A nanobody against the YcgL domain protein KDI52_06565

The starting design was a 125-residue nanobody set against the YcgL domain-containing protein KDI52_06565 of a Xanthomonadales bacterium, meeting it through CDR2, CDR3 and part of the framework. All structures and binding outcomes here were computed, not measured.

Target: MICQVYRSDTKEGLYLYLSDNEQIEDLQPELLKLIGKYTHVMELDLNSRSQLAQADIEKVKQSLSENGYYLQFPPDPVKNVLKYT

Starting nanobody: DVQLVESGGGLVNPGGSLRLSCAASGRTVSDYAMGWFRQAPGKEREFVVAINSLGYTIDAVSLEGRFTISRDNAKNTVYLQINSLRPEDTAVYYCASSDDEGGLLGVLPSQYAYWGQGTLVTVSS

Predicted starting complex, target first:
Amino acid sequence: MICQVYRSDTKEGLYLYLSDNEQIEDLQPELLKLIGKYTHVMELDLNSRSQLAQADIEKVKQSLSENGYYLQFPPDPVKNVLKYT
Amino acid sequence: DVQLVESGGGLVNPGGSLRLSCAASGRTVSDYAMGWFRQAPGKEREFVVAINSLGYTIDAVSLEGRFTISRDNAKNTVYLQINSLRPEDTAVYYCASSDDEGGLLGVLPSQYAYWGQGTLVTVSS
């Protein structure tokens, strides 16, 4: 399972895993607003890995299969107070 | 068995405010994604706002920030604050809960496993 990994440039520690058959421009507007500006980080083959640094690989695979994406939030929600308008 | 019970709906004037409640049983609301959806007569159920287990929130762009989700973990209850009410906000409002404990922040009805019965909000025209 191949996915594309993006980092939010405006929300520290927020990453998007996107199914390889999805385009980031086609995400729901609410998700694009949440992510803000973003940078492509890497292409990742989830079948060649048994662990991810900050995510459960099986949950990532399930979300990509069911929803086409997976959002990885930072582990400290107090430090990452998100400002949305 | 998970149950969600919405309350607080009613008739309100345009420009007013209303707070809806969603009391949960059979699960802890802070462990799952919780969302509010609405359905106007003859229309599809549409996303309003959601909060995930980590406290991050997301709201529908079309609603211009007038809708805010919060939760009270001690009461195991989720709230929807609706401000600047408009006649087009007239709908049945539904509370929903995911099966996913992993920080899901879902904007689609298919991402939620459990639903309340709904509470009607009517905004006079």
């Amino acid at each position: 399972m191949i996915c594309q990994v993006y980092r939010s440039d405006t929300k520290e520690g927020l990453y998007l895993y996107l199914s390889d058959n999805e385009q980031i421009e086609d995400l729901q507007p609410e998700l694009l607003k949440l992510i803000g500006k973003y940078t492509h980080v890497m292409e990742l083959d989830l079948n060649s890995r048994s662990q991810l640094a900050q995510a459960d690989i099986e949950k990532v695979k399930q979300s990509l299969s069911e929803n086409g994406y997976y959002l990885q939030f930072p582990p400290d929600p107090v430090k990452n107070v998100l400002k949305y308008t | 068995d998970v149950q969600l019970v919405e309350s607080g709906g009613g008739l309100v004037n345009p420009g007013g405010s209303l707070r809806l409640s969603c009391a949960a049983s059979g699960r802890t609301v802070s462990d799952y994604a919780m969302g509010w959806f609405r359905q106007a007569p003859g229309k599809e159920r549409e996303f309003v706002v959601a909060i995930n287990s980590l406290g991050y929130t997301i709201d529908a762009v079309s609603l211009e920030g007038r809708f805010t989700i919060s939760r009270d973990n001690a009461k195991n209850t989720v709230y929807l604050q609706i401000n600047s009410l408009r006649p087009e906000d007239t709908a049945v409002y539904y509370c929903a809960s995911s099966d996913d404990e992993g920080g899901l922040l879902g904007v689609l009805p298919s991402q939620y496993a459990y639903w309340g019965q709904g509470t009607l909000v009517t905004v006079s025209s």

Numbering runs sequentially along each chain, without an antibody scheme. The binder's Phe47, Ile58 and Val61 gathered around the target's helical Glu30, while Leu54, Tyr56 and Leu105 lay against Phe73 in a target loop. The binder's Val107 met Gln28, and Gln111 hydrogen-bonded to Asn67 and Tyr69. Each round changed one binder residue in the best design so far and was compared with that design.

The first round made Leu104→Phe in CDR3, where leucine only grazed the target's Asn67. The predicted effect was strongly positive, and the change was kept. Phenylalanine rested against Asn67, its flat ring probably covering that side chain better. Elsewhere, the binder's Val107 reached Glu30, and Leu105 left Phe73.

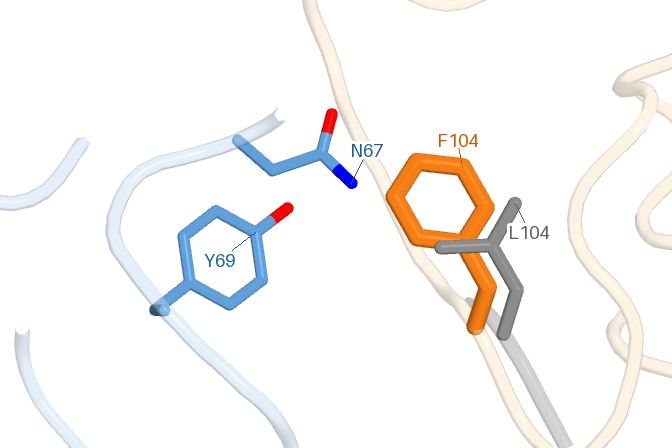
Leu104→Phe beside Asn67 and Tyr69, with the old side chain gray, the new orange and target residues blue. Dashes in these pictures mark polar contacts in a single prediction; the text follows the consensus of the predictions, so the two can differ.

Next came Ile58→Tyr in CDR2, replacing a side chain that leaned on the target's Leu34. It came out far behind in the prediction, with no reliable binding arrangement. A long ring with a polar tip may not fit where compact isoleucine met the helix.

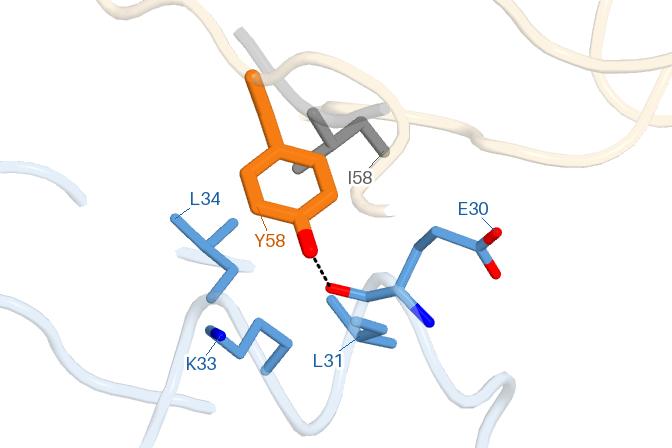
Ile58→Tyr with target Glu30, Leu31, Lys33 and Leu34.

Glu101→Lys reversed the charge of a CDR3 residue with no consistent target contact. This was predicted to be very harmful, and the nanobody found no settled position. The existing contacts do not explain why, though charge can act at a distance.

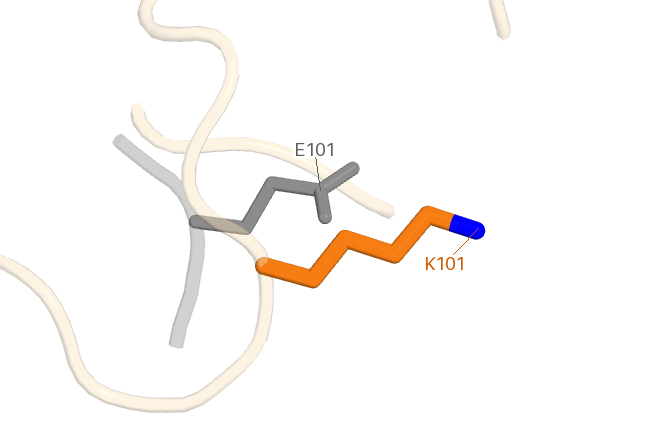
Glu101→Lys, with no target residue close enough to draw.

Ser98→Pro altered another CDR3 residue without a lasting contact. The variant scored above the best design so far and replaced it. Proline made no steady contact either, so any benefit was presumably indirect, perhaps from stiffening the base of the loop.

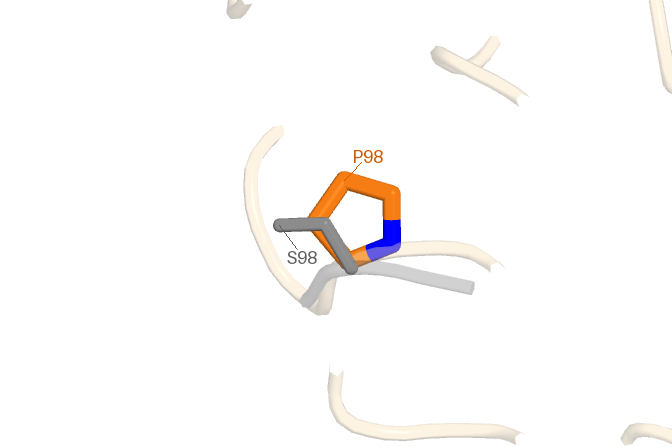
Ser98→Pro, with no target residue in drawing range.

In CDR2, Tyr56→Ile replaced a ring lying against the target's Phe73. The change was predicted to be harmless but offered no gain, so tyrosine stayed. Isoleucine held the same contact, suggesting that nonpolar surface mattered more here than aromaticity.

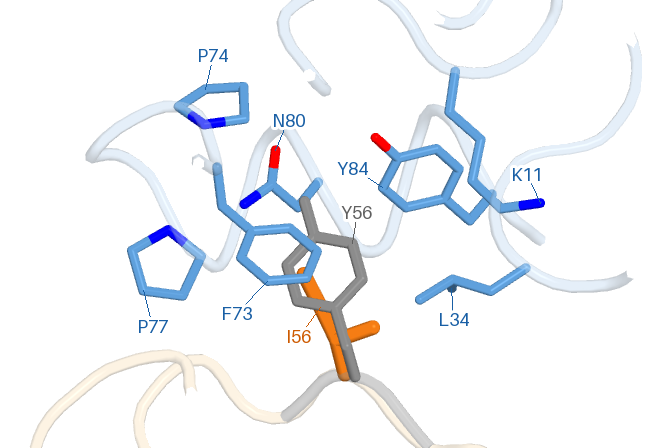
Tyr56→Ile among target residues including Leu34, Phe73 and Pro74.

Ser53→Gln lengthened a CDR2 residue that brushed the target's Lys79. It scored far below the best design so far. Glutamine found no regular partner, although the binder's Tyr56 gained contact with Pro74 and Leu105 with Phe73. Those contacts leave the decline unexplained.

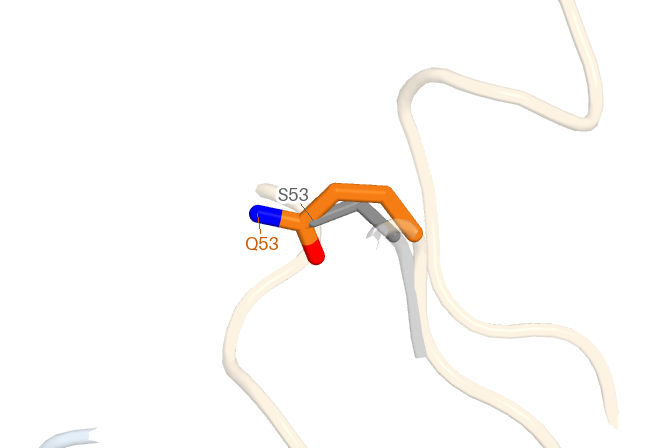
Ser53→Gln, with no target residue near enough to show.

Gln111→Ser shortened the CDR3 side chain that touched the target's Asn67 and hydrogen-bonded to both it and Tyr69. The predicted effect was sharply negative, and the placement of the nanobody became uncertain. Serine is also polar, but was probably too short to make those bonds.

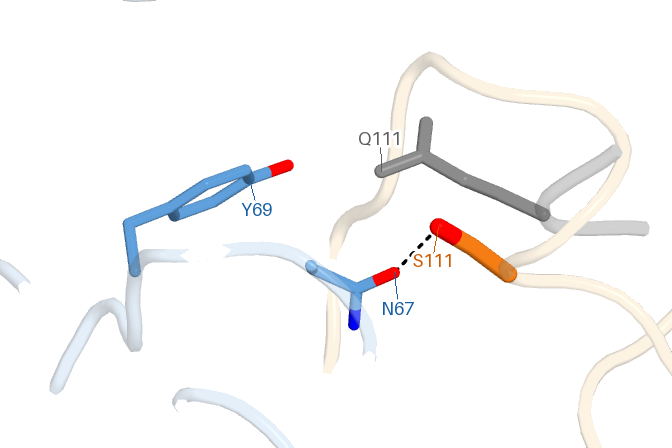
Gln111→Ser beside target Asn67 and Tyr69.

Tyr56→Glu returned to the CDR2 ring resting on the target's Phe73. This variant fell far behind in the prediction and yielded no trustworthy complex. Since isoleucine had been tolerated, the likely cost was placing a charge against a hydrophobic surface.

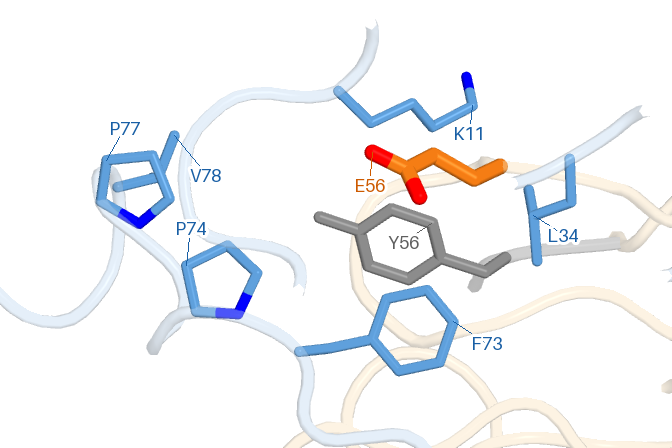
Tyr56→Glu among target residues including Phe73, Pro74 and Pro77.

Gly103→Thr added a side chain where CDR3 only skimmed the target's Phe73. It was predicted to be helpful and was carried forward. Threonine settled against the ring, the binder's Glu101 gained a hydrogen bond to Tyr70, and Phe104 renewed its contact with Asn67. A small branched residue apparently filled a gap while leaving its neighbors well placed.

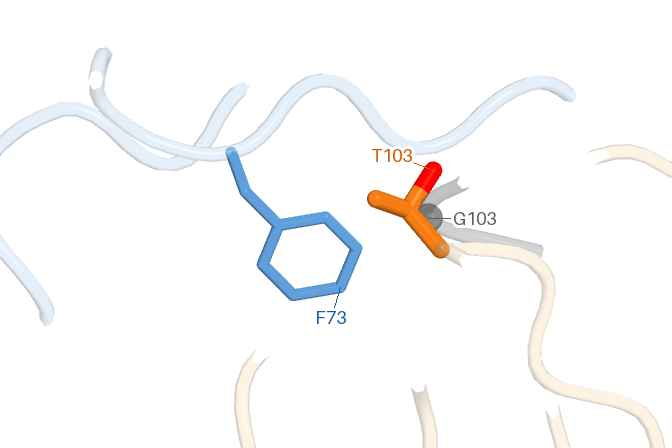
Gly103→Thr next to target Phe73.

In CDR1, Ala33→Ser added a hydroxyl to a residue with no persistent target contact. The predicted effect was neutral, and alanine was retained. Serine also stayed clear of the target, which probably explains the indifference.

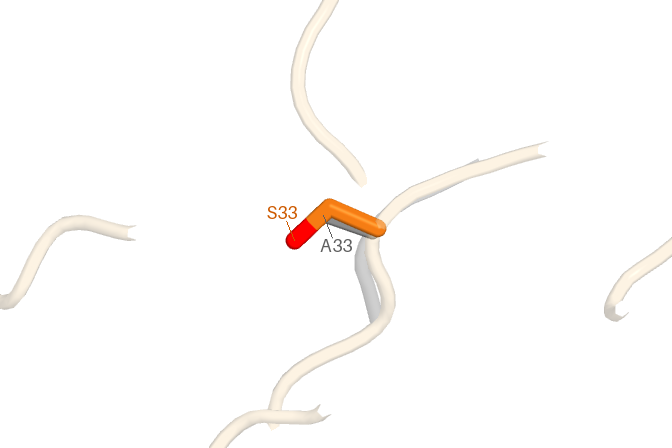
Ala33→Ser, with no target residue close enough to appear.

Thr103→Leu enlarged the CDR3 residue now resting on the target's Phe73. It came out behind in the prediction. Leucine still reached the ring, but the bond from the binder's Glu101 to Tyr70 disappeared. The extra bulk may have shifted the loop.

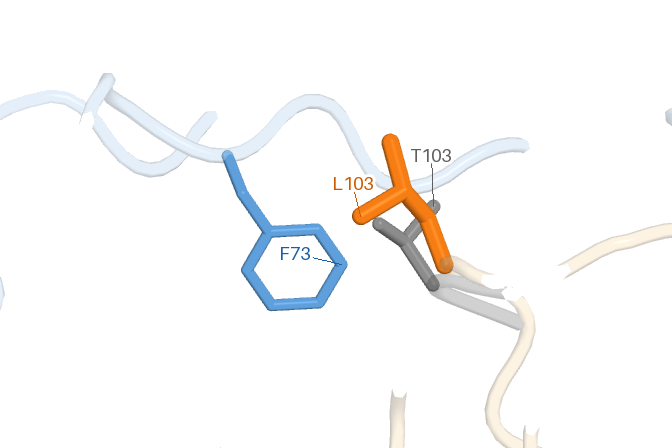
Thr103→Leu next to target Phe73.

Gly106→Pro replaced a CDR3 glycine in faint contact with the target's Tyr69. The prediction marked it as very harmful. Proline remained just as marginal, while the binder's Phe104, Leu105 and Leu108 picked up contacts with Tyr69, Phe73 and Gln28, respectively. However, Thr103 left Phe73, and two hydrogen bonds vanished: Glu101 to Tyr70, and the Leu105 backbone to Tyr69. The loop may need a shape that glycine permits.

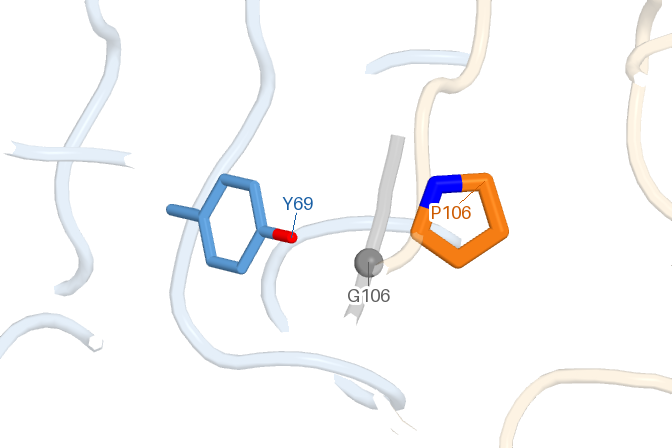
Gly106→Pro beside target Tyr69.

Phe104→Trp widened the CDR3 ring covering the target's Asn67. The variant scored well below the best design so far. Tryptophan kept that contact, so the contacts offer no explanation. With leucine also poorer, phenylalanine may simply have had the best size and shape of the three.

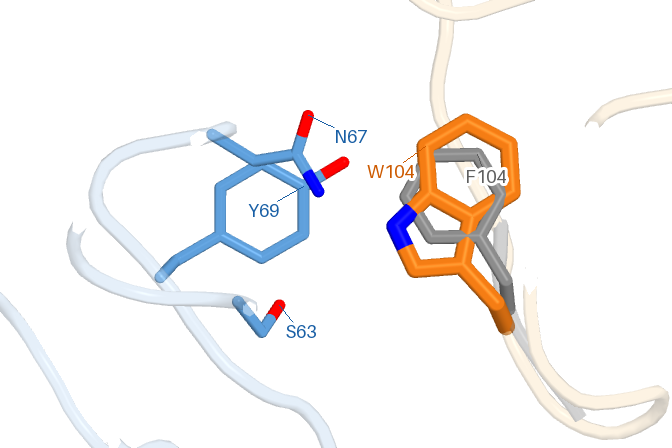
Phe104→Trp with target Ser63, Asn67 and Tyr69.

Gly106→Tyr put a large ring in place of the glycine that grazed the target's Tyr69. Its predicted effect was strongly negative. Tyrosine only brushed Asn67, while the binder's Phe104 met Tyr70 and Leu105 met Phe73. The binder's Asp100 moved away from the like-charged Glu66, but Glu101 again lost Tyr70 and Thr103 lost Phe73. Two very different replacements causing these same losses suggested that glycine supported the loop's conformation.

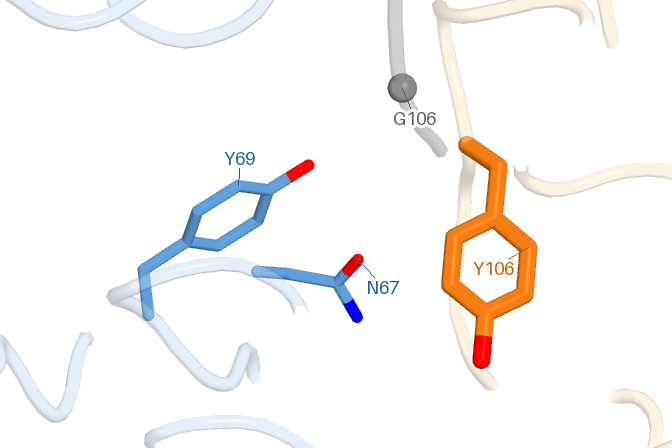
Gly106→Tyr with target Asn67 and Tyr69.

Leu105→Arg changed the CDR3 residue whose backbone hydrogen-bonded to the target's Tyr69. It finished far behind in the prediction, without a dependable docking position. Arginine could in principle make the same backbone bond, so its long, charged side chain probably suited the hydrophobic surroundings poorly.

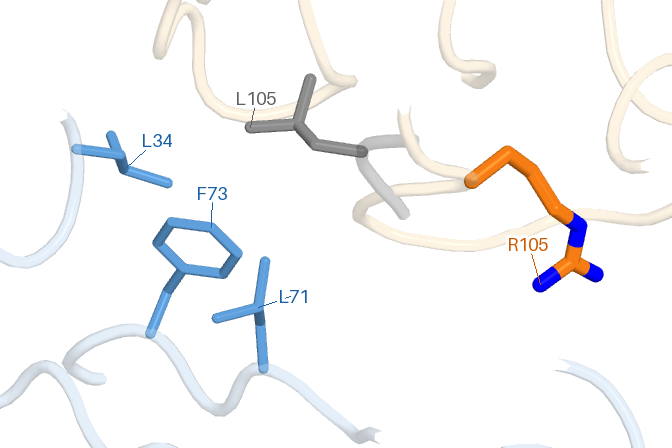
Leu105→Arg laid onto the earlier design's pose, with target Leu34, Leu71 and Phe73.

Asp59→Glu lengthened a CDR2 residue that formed a salt bridge with the target's Lys33. It scored about level with the best design so far, and aspartate stayed. Glutamate lost the bridge and made only slight contact with Glu30, suggesting that this charge pair contributed little.

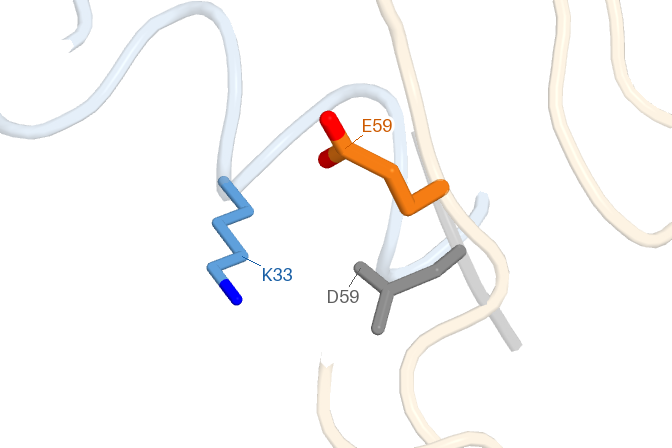
Asp59→Glu beside target Lys33.

The best design overall carried Ser98→Pro, Gly103→Thr and Leu104→Phe, all in CDR3. It came out far ahead of the start in the prediction, with a confidently modelled interface.

Final nanobody: DVQLVESGGGLVNPGGSLRLSCAASGRTVSDYAMGWFRQAPGKEREFVVAINSLGYTIDAVSLEGRFTISRDNAKNTVYLQINSLRPEDTAVYYCASPDDEGTFLGVLPSQYAYWGQGTLVTVSS

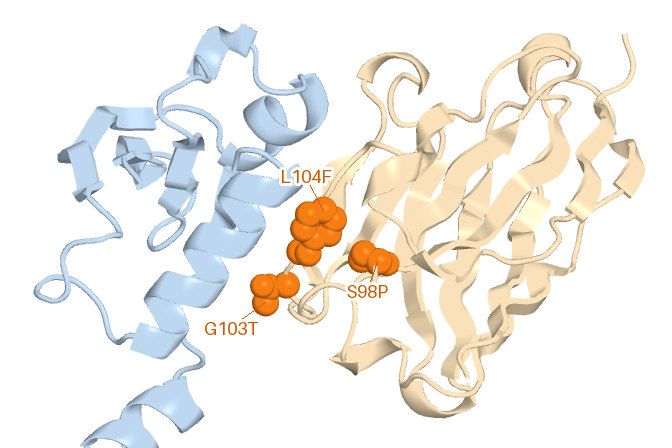
The final complex, with the target pale blue, the binder pale orange and the changed side chains as orange spheres.

The predictions favor a binder that spans the target's helix around Glu30, its strand at Tyr69 and Tyr70, and its loop at Phe73. On the helix, the binder's Phe47, Ile58 and Val61 supply nonpolar cover, with isoleucine preferred over tyrosine at 58. Around Phe73 sit Leu54, an uncharged residue such as tyrosine or isoleucine at 56, and a small threonine at 103. The target's Asn67 is best served by phenylalanine at 104 and the hydrogen-bonding reach of glutamine at 111. The strand takes hydrogen bonds from the Leu105 backbone and from Glu101, which also forms a salt bridge with the target's Lys59. Proline at 98, glycine at 106 and serine at 53 are favored despite little direct contact.

The predictions argue against glutamate at 56, lysine at 101, arginine at 105, a shortened side chain at 111, and added bulk at 53, 58, 103, 104 or 106. They favor close fit and a CDR3 that keeps its hydrogen bonds, since gaining contacts elsewhere did not by itself improve predicted binding.